# Reshaping a nanobody against a Pseudomonas DUF6957 protein

A methionine on a helix near the target's C-terminus marked this binding site, offering both a flexible, greasy side chain and a backbone available for hydrogen bonding. The target was a DUF6957 domain-containing protein from an unclassified Pseudomonas, and the binder was a nanobody. No design was made or tested; all structures and outcomes were computed.

Target sequence: MEELYAVTDLLYKGGSPMPSRDLTENEAIALAEGTKPHKPWCIVKNWIWVDLEVSLEAQEAIQKTGYSPVMMYAHYVINDSKGRFNRGDWVRSTPLLTFAEQCLFETRNTIYVLTGEGTRKNAKPSTLMKIF

Starting nanobody: EVQLVESGGGLVQTGGSLRLSCTASGSTDDIFGMGWYRQVPGTQYELVAGILLDVNKFYEDSVKGRFTISRDNAKNTLYLQMNSLKPEDTGMYYCAGRDSVTLRSSWGQGTQVTVSS

Folding the sequences together gives this model.
């Protein structure tokens, strides 16, 4: 019962406002490709920055791998360079490597361009792994 | 896309133990967030245990202290050691992982666990 509420709360409730950049689709593409011209990109809106709730020990171990204990969920994909998603699909990222330009959420294999306003929340990794 | 194959299920008495294995084939360098899920009769899929970035392990409350998840990266194998099994643990157990290239989850076929009273 609490697990169901945790996913619903993550997706639809609360969170701190987290502004990003108000980019057109073409501007978002140009920015992502200018940063890493051959890396897949995914332009999103209505996104959630998720700080993962992990122990201090786990956080330190994760950071030694080069990742941050952060993931992203977006309610709306605008455009995906590899056609992995249709416009309007949702997406859940893998862990963050680098955040740049106030909007470039880079993971191992994808640069997500976070357009418009989003929210920032805390959640357990298990909550995110329930979103298939 | 990685292919996942589960094994190790079976029939066991209450209080018994089983060890589930999930062997990955194909490219596994890009797989993040692996876990075991189960479908208990009359319920939705339930995340039982997971590993994120090979260091963060987590468990559903009803299995804490009884189940242990582990990963052997050299063998591309995820394990679930299941001790002190109860009839409510009966279900189909699936291994799944998130492919960071395709951004889709890969699922195994499942392995049945049946715990008799």

Numbering ran sequentially along each chain, without an antibody scheme. Initially, the nanobody's Tyr37 and Phe58 met that methionine, the target's Met129. CDR1 lay near the target's Arg108, CDR2 against the helix bearing Ile62, and CDR3 along the loops bearing Phe85 and Thr94. Each step made swaps in the parent sequence, meaning the best design up to that point.

## Step 1: I31L

Ile31, in CDR1, had no stable contact with the target. Per the model, I31L moved binding neither up nor down, and the parent sequence stayed. Leucine made no lasting contact either, which probably explained the indifference.

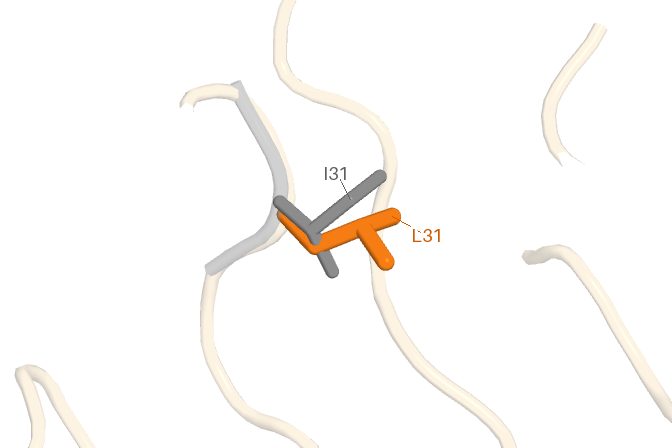
I31L, with no target residue near enough to draw; close-ups show old side chains in gray, new ones in orange and target residues in blue. Here and below, any dashes link polar atoms that lie close in one sampled model; only those that persist from model to model count as bonds in the text.

## Step 2: I31L/N56V/R98F

I31L returned alongside swaps at Asn56 in CDR2, which rested on the target's Ala58, and Arg98 in CDR3, which sat near the target's Arg92. Predicted engagement improved, and this variant became the parent sequence.

Val56 packed against the target's Ile62, while Phe98 and the binder's Phe32 and Leu52 all reached Met129. Removing a clash of positive charges and covering nonpolar surface were both plausible gains, though neither was tested alone.

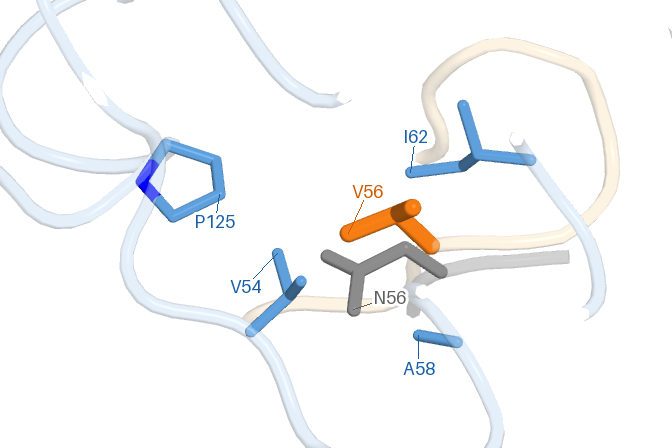
N56V beside the target's Val54, Ala58, Ile62 and Pro125.

## Step 3: G33S

Gly33, in CDR1, made no persistent target contact. One would expect the G33S variant to bind more tightly than the parent sequence, and it was carried forward. Serine settled against the target's Met129. Its small side chain may have filled a gap, or steadied a loop that glycine left flexible.

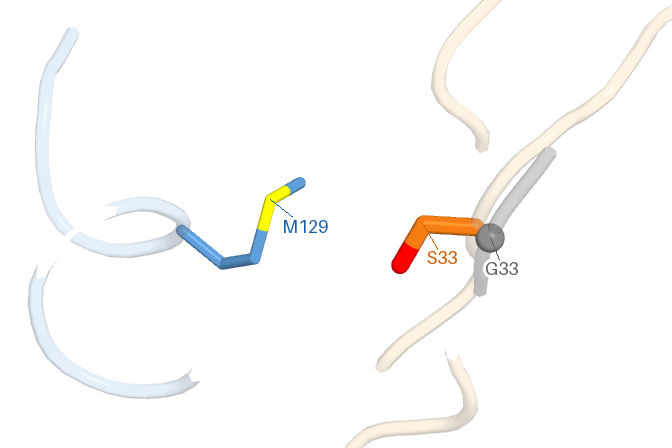
G33S beside the target's Met129.

## Step 4: D30Y/F98Y/V101I

Asp30 formed a salt bridge with the target's Arg108, Phe98 lay against Arg92, Met129 and Phe132, and Val101 touched Asn109 and hydrogen-bonded through its backbone to Arg84. Modelled binding moved downward, so the swaps were dropped.

Tyr30 traded the salt bridge for packing, and Ile101 lost the target's Asn109. Tyr98 bonded to the backbone of the target's Arg92 but left Met129 and Phe132, suggesting that its hydroxyl drew the ring off a useful nonpolar patch.

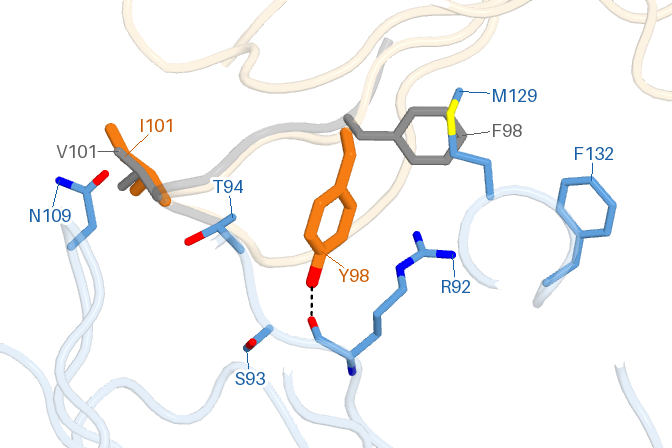
F98Y/V101I with the target's Arg92, Asn109, Met129 and Phe132.

## Step 5: F32Y/V55D/S100N

Phe32 nestled among the target's Met71, Thr94, Pro95 and Met129, and Val55 against Ala61, Ile62 and Thr65. Ser100 touched the target's Thr94 and hydrogen-bonded to Asn109. Predicted engagement was sharply reduced, and the parent sequence stood.

Tyr32 lost the target's Met129, Asp55 only grazed Ala61, and Asn100 bonded to Thr94 instead of Asn109. A charge facing a largely nonpolar helix surface was one likely cost among several.

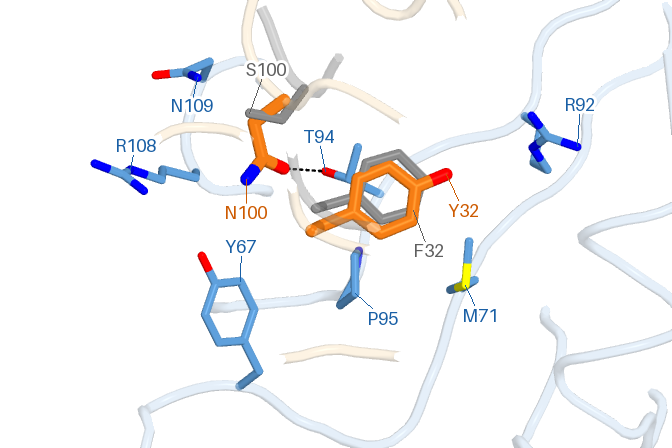
F32Y/S100N with the target's Met71, Thr94, Pro95, Arg108 and Asn109.

## Step 6: V55Y

Val55, in CDR2, covered the target's Ala61, Ile62 and Thr65. One would expect the V55Y variant to bind more weakly, and it was set aside. Tyrosine kept two of those partners but missed Ile62, so a long ring seemed to fit this helix less snugly than a compact, branched side chain.

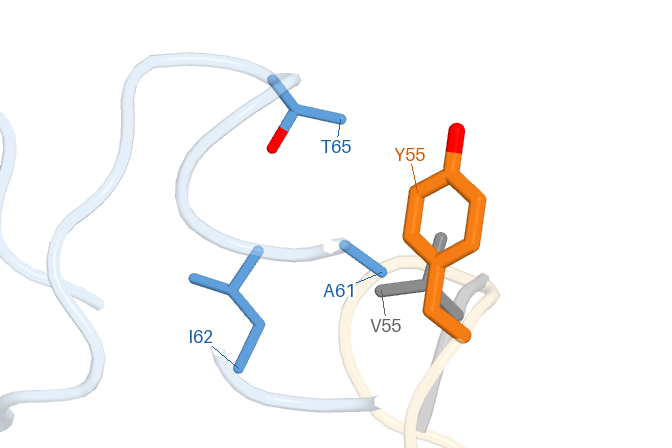
V55Y against the target's Ala61, Ile62 and Thr65.

## Step 7: D30S/S100F/L103I

Asp30 paired with the target's Arg108, Ser100 met Thr94 and Asn109, and Leu103 in CDR3 leaned on Phe85 and Tyr112. Per the model, binding stayed about level, and the parent sequence was kept.

Ser30 gave up the salt bridge and Ile103 lost the target's Tyr112, but Phe100 spread across Tyr67, Thr94 and Arg108. The ring's packing may have offset those losses.

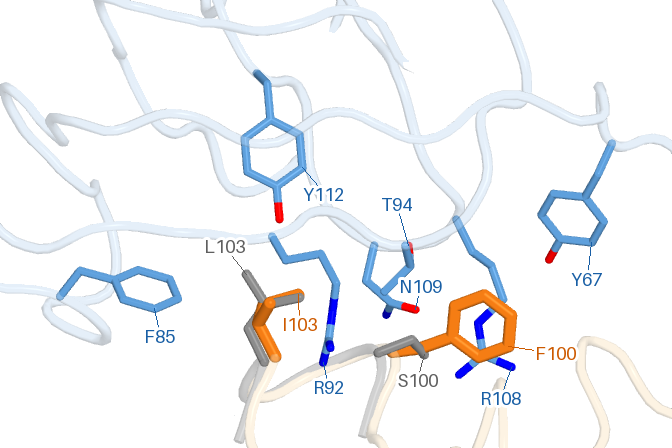
L103I/S100F with the target's Tyr67, Phe85, Thr94, Arg108 and Tyr112.

## Step 8: F98Y/L103D/R104L

In CDR3, Phe98 touched the target's Arg92, Met129 and Phe132, Leu103 touched Phe85 and Tyr112, and Arg104 hydrogen-bonded to the backbone of Arg84. Computed engagement was greatly reduced, and none of the swaps was kept.

Tyr98 again left the target's Met129, as did Phe32, and Leu104 found no stable partner. Asp103 bonded to the target's Tyr112, but that probably did not repay the cost of stripping water from a charge beside Phe85.

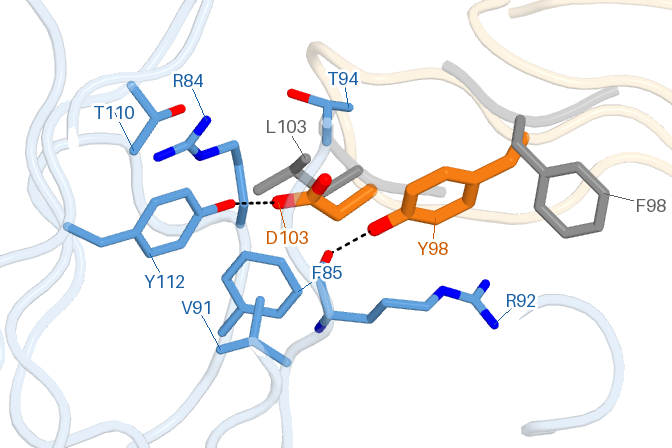
L103D/F98Y with the target's Arg84, Phe85, Arg92 and Tyr112.

## Step 9: L52D/F58Y/S100L

The binder's Leu52 brushed the target's Leu52, Pro95 and Pro125. Phe58 lay on the target's Pro125, Ser126 and Met129, and Ser100 met Thr94 and Asn109. One would expect this variant to bind far more weakly, and it was discarded. The model could not place it reliably, so no contacts explained the result, though aspartate seemed ill suited to such nonpolar neighbours.

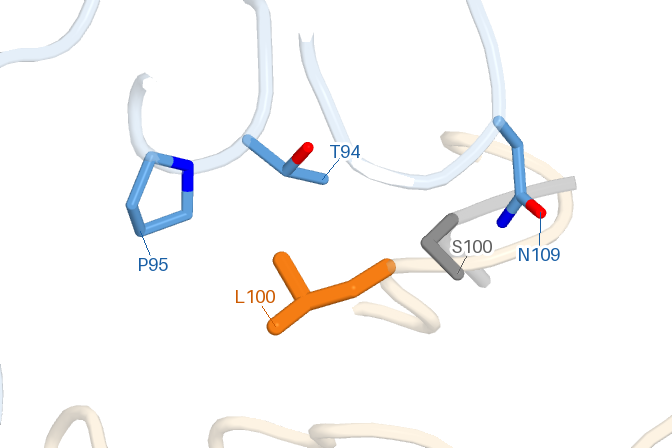
S100L with the target's Thr94, Pro95 and Asn109.

## Step 10: F32W/F58Y/T102S

Phe32 and Phe58 both bordered the target's Met129, while Thr102 in CDR3 only skimmed Arg84. Modelled binding moved downward, leaving the parent sequence in place.

Trp32 retained the target's Met71, Thr94 and Pro95, Tyr58 held only Ser126, and Ser102 remained peripheral. Neither enlarged ring reached the target's Met129, a plausible source of the decline.

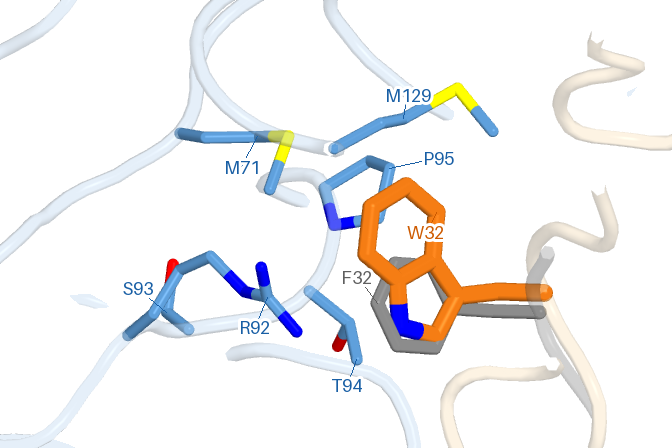
F32W among the target's Met71, Thr94, Pro95 and Met129.

## Step 11: F98D

Phe98 spanned the target's Arg92, Met129 and Phe132. Predicted engagement was reduced by F98D, which was not adopted. Aspartate formed a salt bridge with Arg92 but abandoned the other two, and the binder's Phe32 also lost Met129. Nonpolar coverage here appeared to be worth more than a complementary charge.

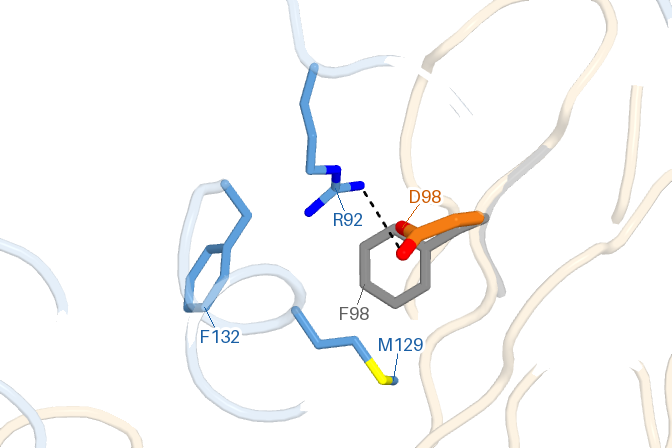
F98D with the target's Arg92, Met129 and Phe132.

## Step 12: L53W/V101N/R104Q

Leu53, in CDR2, sat among the target's Ile62, Tyr67 and Pro95. Val101 and Arg104 both hydrogen-bonded to the target's Arg84, and Val101 also touched Asn109. One would expect this variant to bind much more weakly, and the parent sequence remained.

Trp53 added the target's Leu52, but Val55 slipped off Ile62 and Phe32 off Met129, hinting at crowding. Asn101 lost the target's Asn109 and Gln104 lost its hydrogen bond, so the damage may have been shared.

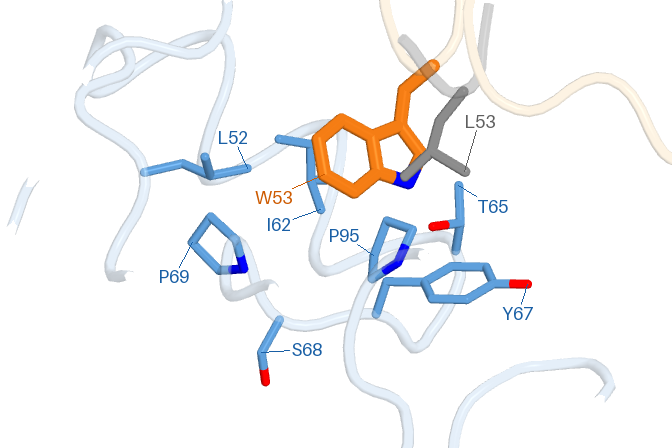
L53W among the target's Leu52, Ile62, Tyr67 and Pro95.

## Step 13: D29L/D30Q/R104F

In CDR1, Asp29 grazed the target's Arg108 and Asp30 paired with it, while Arg104 held the backbone of Arg84. Per the model, binding moved downward, and the swaps were rejected.

Gln30 still hydrogen-bonded to the target's Arg108, but Leu29 had no firm partner and Phe104 only brushed Trp90. The nanobody shifted, taking Phe32 off the target's Met71, Pro95 and Met129. The polar links may have helped to position it.

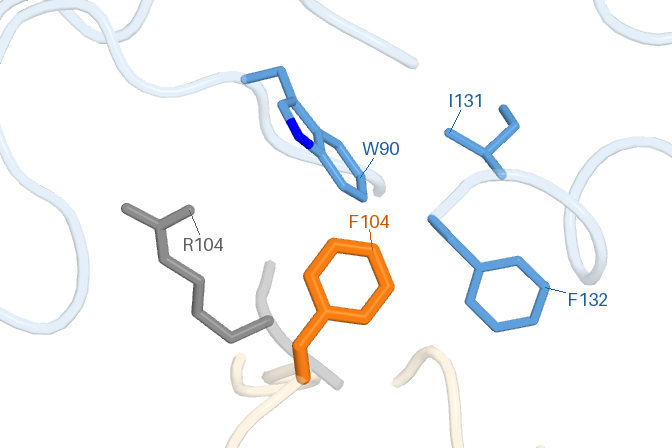
R104F with the target's Trp90, Ile131 and Phe132, the old binder overlaid on the new pose.

## Step 14: S100L

Ser100 touched the target's Thr94 and hydrogen-bonded to Asn109. Predicted engagement was strongly reduced by S100L alone, and serine stayed.

Leucine kept the target's Thr94 and bonded to Asn109 through its backbone. However, Asp30 lost its salt bridge, and both Phe32 and Phe98 left the target's Met129. Unlike the flat ring in step 7, the branched side chain apparently disturbed its surroundings without gaining Tyr67 or Arg108.

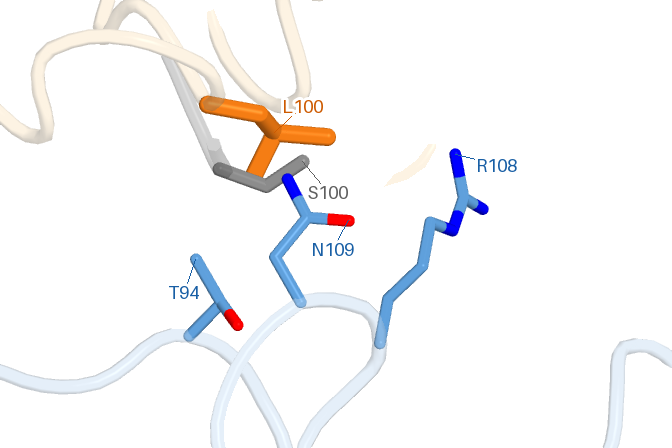
S100L with the target's Thr94, Arg108 and Asn109.

## Step 15: L103W

Leu103 rested on the target's Phe85 and Tyr112. One would expect the L103W variant to bind more weakly, and it was not retained.

Tryptophan moved to the target's Met71, Arg92, Ser93, Leu128 and Met129, hydrogen-bonding to the Ser93 backbone. Meanwhile, Phe32 lost Met129, Ser100 lost Thr94 and Val101 lost its bond to Arg84. The large ring seemingly gained its contacts at its neighbours' expense.

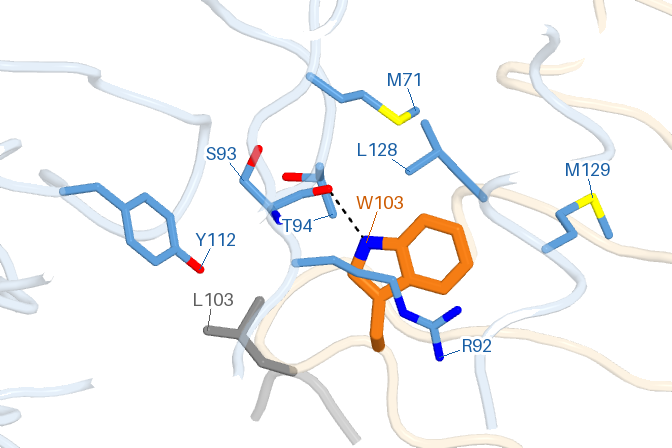
L103W with the target's Met71, Arg92, Ser93, Tyr112 and Met129.

## Step 16: F58M/L103F/R104W

Phe58 covered the target's Pro125, Ser126 and Met129, Leu103 met Phe85 and Tyr112, and Arg104 bonded to Arg84. Computed binding moved downward, and the parent sequence was unchanged.

Met58 preserved the old contacts, but Trp104 made no lasting ones. Phe103 turned to the target's Met71 and Arg92, while Phe32 lost Met71 and Met129 and Asp30 lost its salt bridge. Again, a ring at 103 may have competed with Phe32.

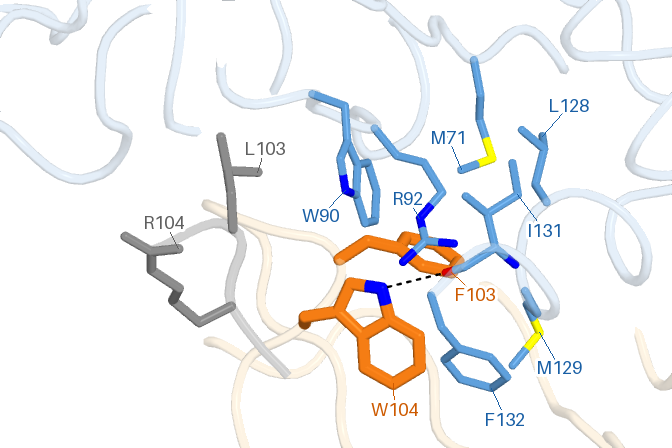
L103F/R104W with the target's Met71, Trp90, Arg92 and Met129, the old binder overlaid on the new pose.

## Step 17: D99S/S100Y/V101I

In CDR3, Asp99 had no consistent partner, Ser100 met the target's Thr94 and Asn109, and Val101 met Arg84 and Asn109. Predicted engagement improved, and this variant became the parent sequence.

Tyr100 packed against the target's Tyr67, Thr94 and Arg108, as phenylalanine had, and added a hydrogen bond to Tyr67. Ser99 and Ile101 touched the target only lightly. Tyrosine thus offered the most visible explanation, although it was never tried alone.

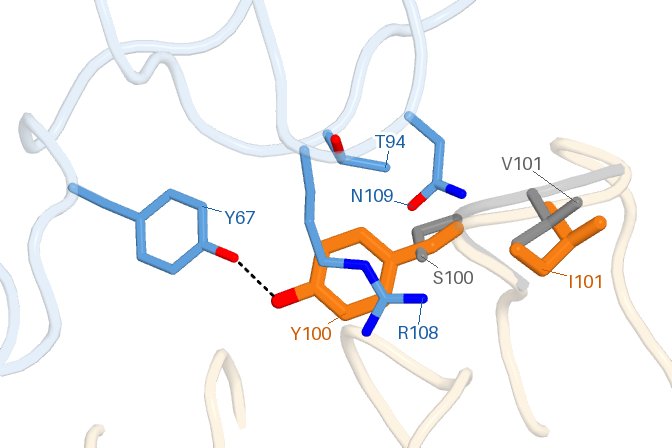
S100Y/V101I with the target's Tyr67, Thr94, Arg108 and Asn109.

## Step 18: V55I

Val55 still faced the target's Ala61, Ile62 and Thr65. One would expect the V55I variant to bind about as tightly as the parent sequence, which was retained. Isoleucine kept Ala61 and Ile62 and exchanged Thr65 for Ala58, which the binder's Val56 lost. Similar chemistry seemed merely to redistribute the packing.

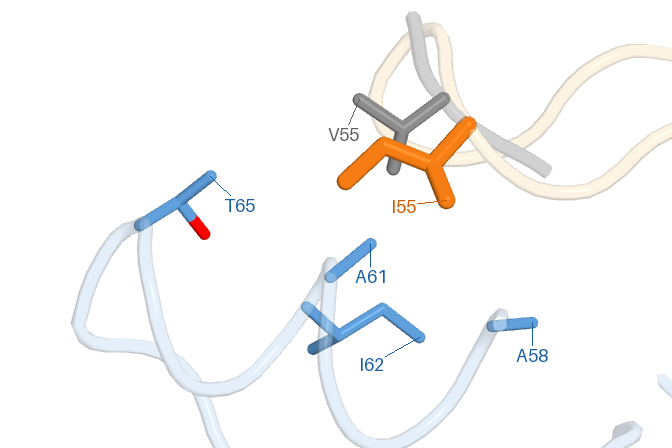
V55I against the target's Ala58, Ala61, Ile62 and Thr65.

## The resulting design

The best design came from step 17 and carried I31L/G33S/N56V/R98F/D99S/S100Y/V101I. It was predicted to bind far better than the starting nanobody, with a confidently modelled interface.

Final nanobody: EVQLVESGGGLVQTGGSLRLSCTASGSTDDLFSMGWYRQVPGTQYELVAGILLDVVKFYEDSVKGRFTISRDNAKNTLYLQMNSLKPEDTGMYYCAGFSYITLRSSWGQGTQVTVSS

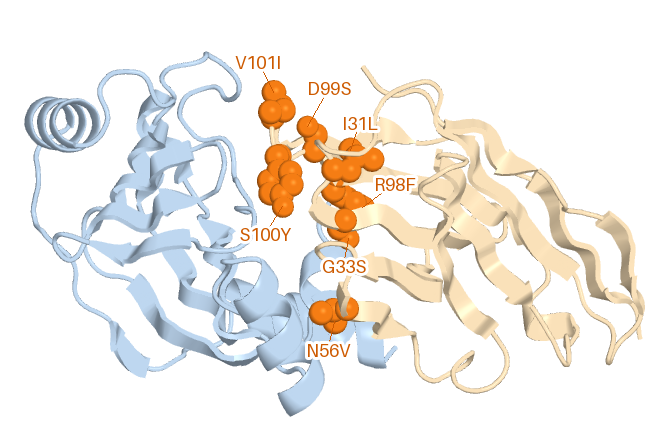
The final complex, with the target in pale blue, the binder in pale orange and side chains changed from the start as orange spheres.

## What this target wanted from a binder

Above all, the predictions favored close coverage of the target's Met129, supplied by phenylalanines at binder positions 32, 58 and 98 and a small serine at 33. Framework Tyr37 bonded to that methionine's backbone and joined Tyr45 and Trp107 against the target's Phe132.

Around the target's Ile62, the model favored compact aliphatic side chains: Leu53, Val56, and valine or isoleucine at 55. Position 100 appeared to suit a flat ring reaching the target's Tyr67 and Arg108, with tyrosine adding a hydrogen bond, while Leu103 suited Phe85. At the edges, Arg104 held the target's Arg84 backbone and Asp30 paired with Arg108, although one variant lost that salt bridge at no net predicted cost.

The swaps to avoid, on single-change predictions, were leucine at 100, aspartate at 98, tyrosine at 55 and tryptophan at 103. Combined swaps cast less certain doubt on larger rings at 32, 53, 58 and 98, on aspartate against nonpolar surface, and on replacing Arg104. A new contact seldom helped in the model when it came with looser packing around the target's Met129.